# Fitting a nanobody to the helices and strand edge of HPr

The site on this HPr family phosphocarrier protein, from candidate-phyla bacteria, posed a mixed chemical problem. Hydrophobic side chains lay among lysines, an arginine and exposed backbone, so a binder had to cover a greasy surface while replacing the water it stripped from the polar groups nearby. All structures and binding outcomes here were computed predictions, not measurements.

Target sequence: MKQRTFTIQNKLGIHMKPAGLLVREAGKYKSKISVYKDNMEHRKVNAKSLIGVLTLAAGKGSTVTVLADGEDEEQALNGLEDLIVRRKFDEE

Starting nanobody: QVQLVESGGGLVQAGGSLRLSCAASGISISNYEMGWYRQAPGKERELVAGITRSGSITYYADSVKGRFTISRDNAKNTVYLQMNSLKPEDTAVYYCAALSGSPDSYDYWGQGTQVTVSS

Structure prediction before any mutation:
Amino acid sequence: MKQRTFTIQNKLGIHMKPAGLLVREAGKYKSKISVYKDNMEHRKVNAKSLIGVLTLAAGKGSTVTVLADGEDEEQALNGLEDLIVRRKFDEE
Amino acid sequence: QVQLVESGGGLVQAGGSLRLSCAASGISISNYEMGWYRQAPGKERELVAGITRSGSITYYADSVKGRFTISRDNAKNTVYLQMNSLKPEDTAVYYCAALSGSPDSYDYWGQGTQVTVSS
Repeated sequence: MKQRTFTIQNKLGIHMKPAGLLVREAGKYKSKISVYKDNMEHRKVNAKSLIGVLTLAAGKGSTVTVLADGEDEEQALNGLEDLIVRRKFDEE
Repeated sequence: QVQLVESGGGLVQAGGSLRLSCAASGISISNYEMGWYRQAPGKERELVAGITRSGSITYYADSVKGRFTISRDNAKNTVYLQMNSLKPEDTAVYYCAALSGSPDSYDYWGQGTQVTVSS
């Protein structure tokens, strides 16, 4: 199992469209993928569940920690980093 | 023991239709967000369609929007994918998944059913 922490940089944070992009990206990988906002590990959610991801309510400036556990865990973290950090959920 | 069993796949000509079914046992799908995924040889698995527990929200990959419809029948413990206007690019193994939003939860996956679309 591996984890990485990213800062949410897009203006509107994780609303419906970014949530959809996140679950699509997570769904590519066989690993179990979880995510939590800030230091709220006890409220982690399934990254492949749209409703789970929406309940994060992660806004700009929040951190998200992604946990991946499986044979493709590194690829999963790389793909989610690309979406969250480089692409900024394809939003400003 | 939890099982998701897909059926309804097969060979179909472009422009045709198929209806996939996913019958669940060992869980009640009423407690799960359900999804259909597909994987073609040499390609990443992709989310095709998803449906919330209540059925109030459905979501689709852009490549299938307007052609595919996900639905659920909680009383029959079954989820469906109606696939219309099929294209050769839809050729893949299709998997059903039961997804939980809760911590420490398991996702469940079916064995897959092959869909082959000939031109």

Residues are numbered sequentially along each chain, not by an antibody scheme. A script chose the edits, and each mutant was built on and compared with the best design so far, called the baseline.

## CDR3 and CDR1 along the target's central loop

With L99M+S100N, the binder's engagement with the target was predicted to be impaired. In CDR3, L99 had rested against target K48 while the backbone of S100 hydrogen-bonded to target N46. The mutant docked differently, with M99 against target I51 and N100 lacking a steady partner. Neither edit could be blamed alone, and both were dropped.

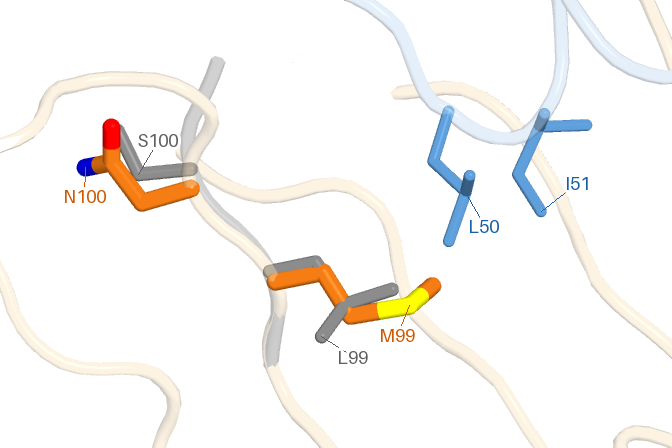
L99M+S100N near target L50 and I51, with the old binder laid onto the new pose; old side chains are gray, new ones orange and target residues blue. These views use one predicted model apiece and draw its polar contacts as dashes; only those that persist from model to model count as bonds in the text.

In the L99E+S100Q mutant, the binder's predicted hold was far weaker. No reliable docking emerged, so there were no new contacts to interpret. Glutamate might seem a natural partner for target K48, but leucine had probably been using the lysine's hydrocarbon stem, which suits a carboxylate poorly.

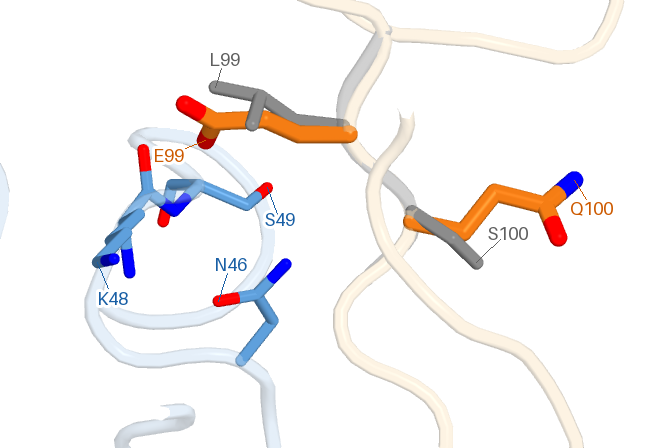
L99E+S100Q laid onto the earlier pose, beside target N46, K48 and S49.

For Y106L, essentially no effect on affinity was expected. Neither tyrosine nor leucine at this CDR3 position kept up a contact with the target, which probably explained the tolerance. The baseline kept its tyrosine.

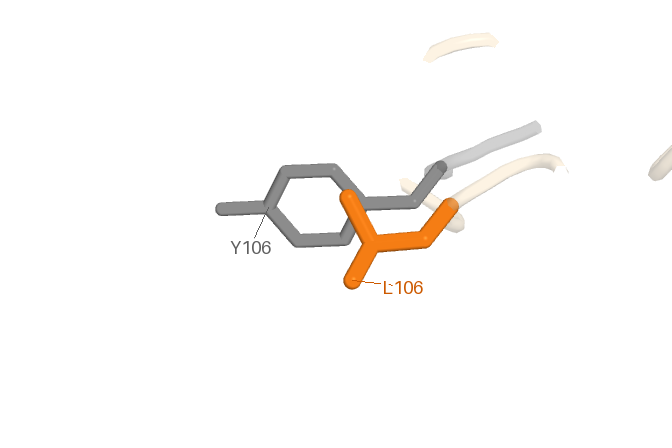
Y106L, with no target residue close enough to be drawn.

Modeling suggested that E33Y greatly loosened binding relative to the baseline. E33 in CDR1 had lain against target S49 and L50, hydrogen-bonding to S49 and to the backbone of L50 and I51. These residues mark the start of a helix, where free amide groups welcome a carboxylate. A bulky, neutral tyrosine presumably could not cap the helix in that way, and the mutant found no convincing placement.

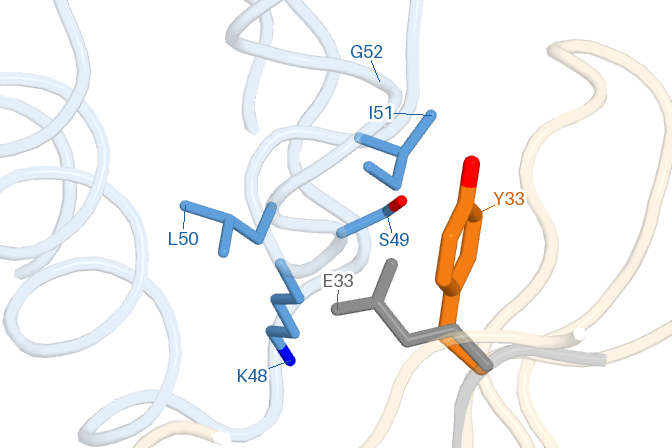
E33Y laid onto the earlier pose, beside target K48, S49, L50, I51 and G52.

When the binder took on L99Y+D107N, its predicted engagement was severely impaired. The pair put a ring in place of the leucine on target K48 and neutralized the CDR3 aspartate that had hydrogen-bonded to target N46. Either change could have mattered, and the complex was too uncertain to show new contacts.

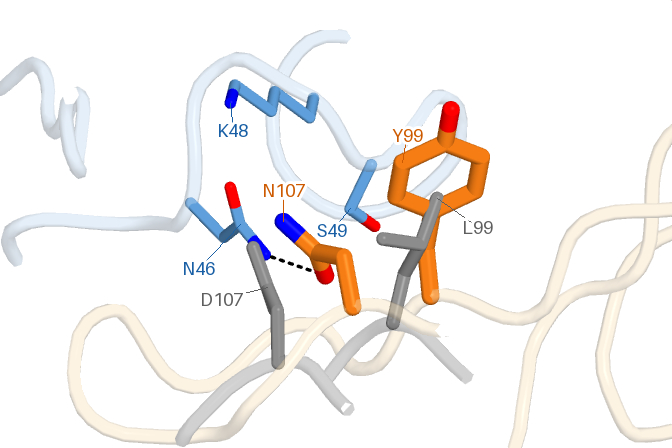
L99Y+D107N with target N46, K48 and S49.

## CDR2 and the rim of the interface

In the I57H+L99M mutant, the computed hold on the target was weaker. I57 in CDR2 had only grazed target M16, L50 and I51. The binder now sat differently, with H57 against target V45 and T55, and M99 on I51 instead of K48. Both mutants containing L99M had shifted and made that same exchange, which cast suspicion on the methionine without isolating it.

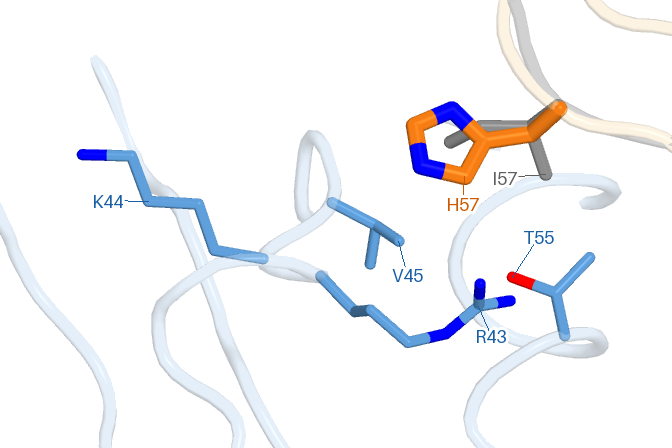
I57H near target R43, K44, V45 and T55, with the old binder laid onto the new pose.

The expected effect of S105Q on affinity was negligible. This CDR3 serine had just brushed target K32, and the longer glutamine found no lasting partner, so little was lost or gained.

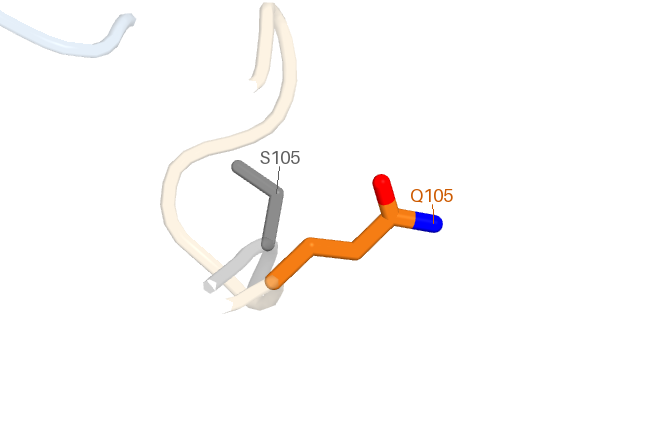
S105Q, with no target residue near enough to appear.

The modeled complex suggested that Y59D loosened binding. The CDR2 tyrosine had covered target L50, whereas aspartate formed a salt bridge with target R24. Binder G101 also gained a backbone hydrogen bond with target N46. These polar gains apparently did not repay the lost hydrophobic packing, and the starting design remained the baseline.

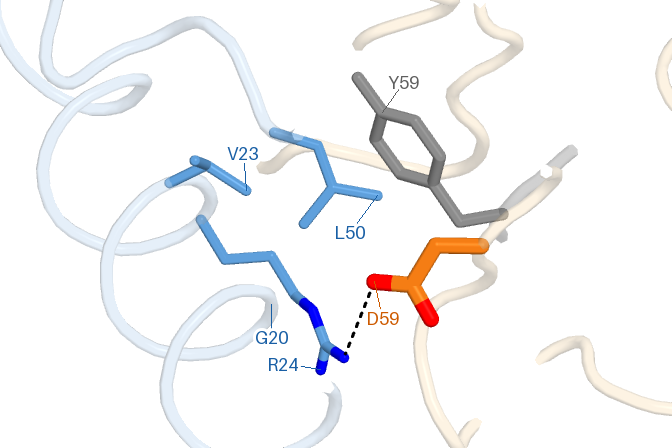
Y59D with target G20, V23, R24 and L50.

## Around the helix that begins at target L50

With G101K, the binder's engagement was predicted to be enhanced. The CDR3 glycine had made only glancing contact with target V45 and N46. Lysine paired its backbone with that of N46 and lay against target I51 and G52, while binder P103 gained packing on target S34. No salt bridge appeared, so the benefit probably came from the long aliphatic chain and a better-seated loop. This mutant became the baseline.

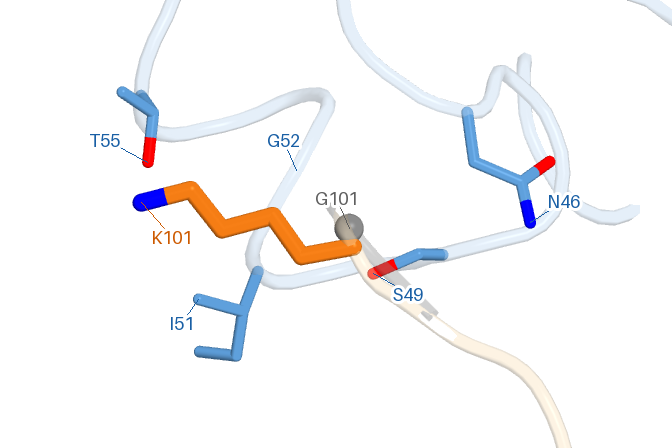
G101K with target N46, S49, I51, G52 and T55.

In the Y59F mutant, the predicted hold was about the same. Phenylalanine covered target L50 as tyrosine had. Taken with Y59D, this implied that the ring mattered and the hydroxyl was dispensable. The edit was not kept.

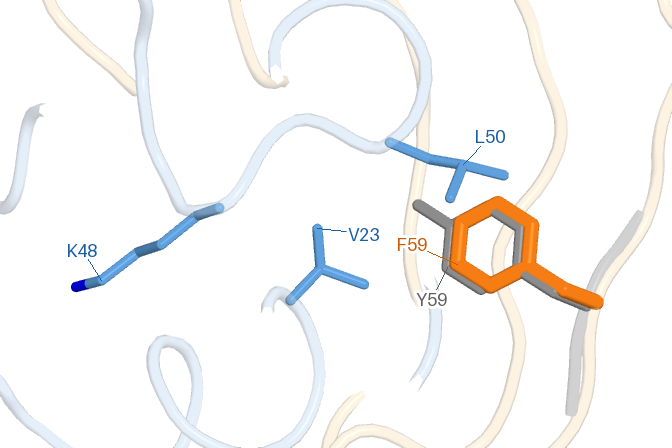
Y59F with target V23, K48 and L50.

The computed effect of L99R on affinity was strongly detrimental. Arginine still lay against target K48 and even hydrogen-bonded to its backbone, but binder K101 lost its packing on target G52, as did P103 on target S34. A longer, positive side chain beside a lysine may have unsettled the loop. Because this edit came alone, it was the clearest evidence for keeping L99.

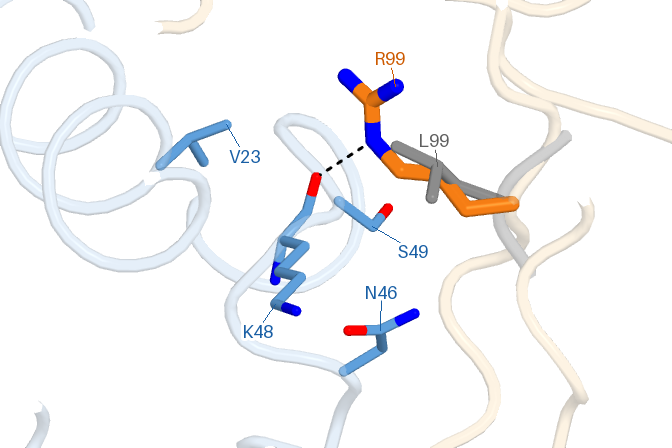
L99R with target V23, N46, K48 and S49.

The modeled complex suggested that T52I+S105D tightened binding. In CDR2, isoleucine kept threonine's contact with target I51, plausibly offering a better hydrophobic match. D105 only skimmed target K32, as serine had, although its charge might have suited that basic neighborhood. Framework L47 also gained contact with target V23. The credit could not be divided, and both edits entered the baseline.

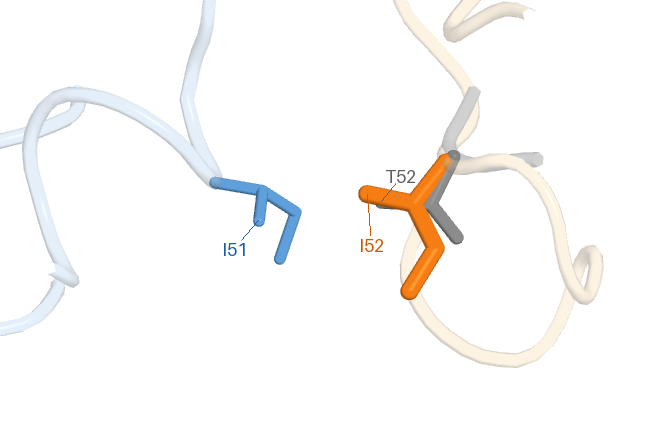
T52I with target I51.

## The CDR3 tip and the target's strand edge

When the binder took on S102R, its predicted engagement was roughly preserved. Both side chains were at the limit of contact with target N46. Elsewhere, the backbone of binder D105 gained a hydrogen bond to target K32, while binder L47 left target V23 and binder K101 left target G52 and T55. These changes may have canceled out, and serine stayed.

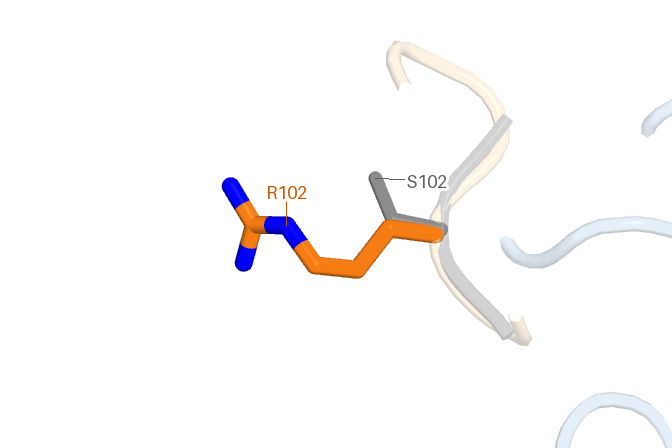
S102R, with no target residue within drawing range.

In the P103G mutant, the binder's predicted hold was stronger. Proline had pressed against target S34, K44 and V45, with a backbone hydrogen bond to K32. Glycine kept that bond, added one to S34 and paired with the backbone of K44. Binder D104 gained a salt bridge with target K44, and the D105 backbone bonded to target K32. Binder K101 traded target G52 for I51, while the contact of binder I57 with target M16 and the salt bridge of binder D62 with target R24 were lost. Glycine's flexibility and free amide hydrogen, both lacking in proline, probably let the loop fit this polar edge. P103G was carried forward.

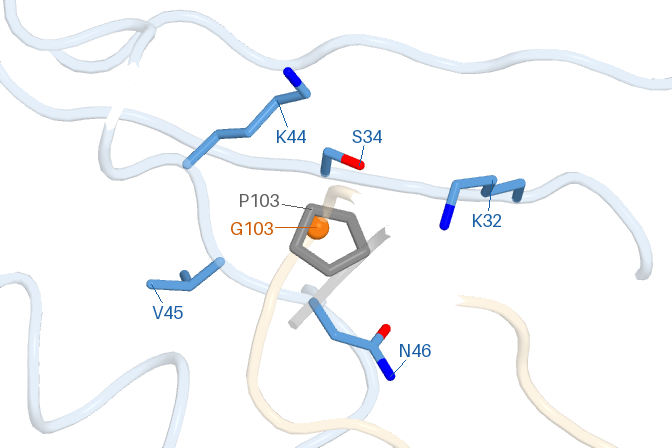
P103G with target K32, S34, K44, V45 and N46.

For D104F, no appreciable effect on affinity was expected. The salt bridge with target K44 gave way to aromatic packing against H42 and K44, and binder D62 regained its bridge with target R24. It appeared to be an even trade, and the baseline kept aspartate.

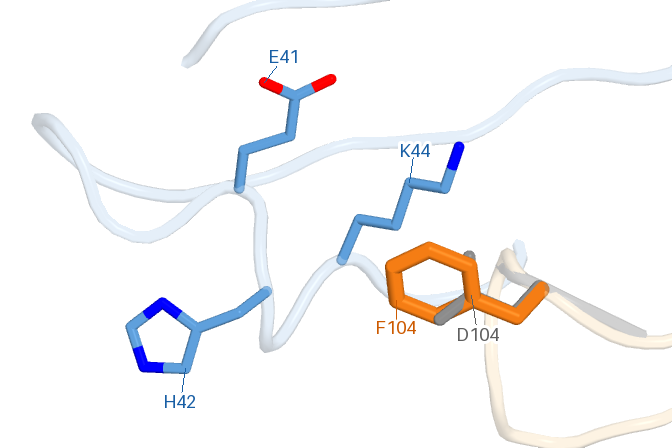
D104F with target E41, H42 and K44.

Modeling suggested that G103R+D107Y loosened binding drastically. G103 had hydrogen-bonded through its backbone to target K32, S34 and K44, and D107 had bonded to target N46, but the mutant could not be placed with confidence. Arginine may have crowded the tip, or tyrosine may have disrupted the bond to N46. Both mutants that replaced D107 fared very poorly, though each carried another edit.

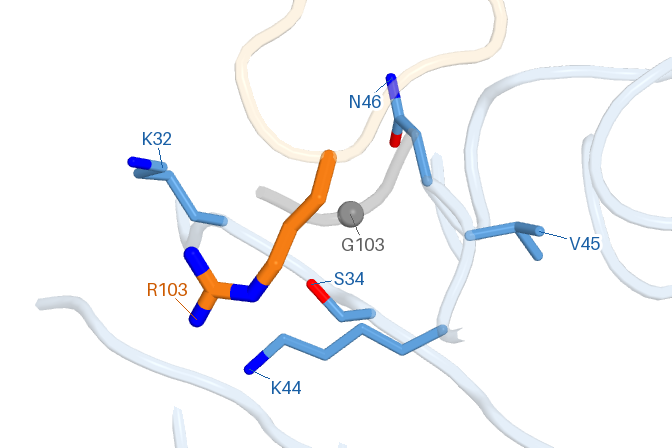
G103R with target K32, S34, K44, V45 and N46.

## The interface as a whole

The best design was T52I+G101K+P103G+S105D. It was predicted to bind far better than the starting nanobody, and its interface was modeled with confidence.

Final sequence: QVQLVESGGGLVQAGGSLRLSCAASGISISNYEMGWYRQAPGKERELVAGIIRSGSITYYADSVKGRFTISRDNAKNTVYLQMNSLKPEDTAVYYCAALSKSGDDYDYWGQGTQVTVSS

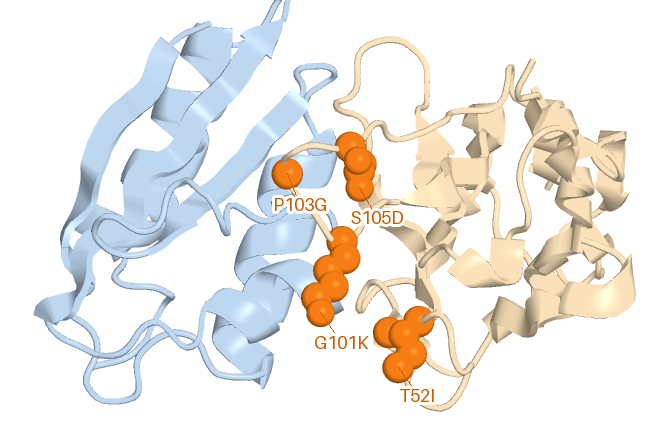
The whole final complex, with the target pale blue, the binder pale orange and the side chains that differ from the start as orange spheres.

At the target helix, the predictions favored a glutamate at binder position 33 to meet the exposed backbone, with hydrophobic contacts around it. These were an aromatic ring at 59 for target L50, leucine at 99 for K48, and a long side chain at 101 for I51 and T55. Isoleucine at 52 also lay on target I51, though it was favored only together with D105. Binder framework residues Y37, E44, R45, L47 and Y60 engaged the target between R24 and Y29, but were never varied.

Along the polar edge, the predictions favored a CDR3 that hydrogen-bonded through its backbone, with positions 100 and 101 on target N46 and glycine at 103 reaching K32, S34 and K44. Keeping binder D107 looked prudent, while positions 102, 104, 105 and 106 tolerated the substitutions tried. The changes to avoid were tyrosine at 33, arginine at 99, and trading the ring at 59 for a salt bridge. Paired edits argued less directly against other replacements of L99 and against a bulky residue at 103.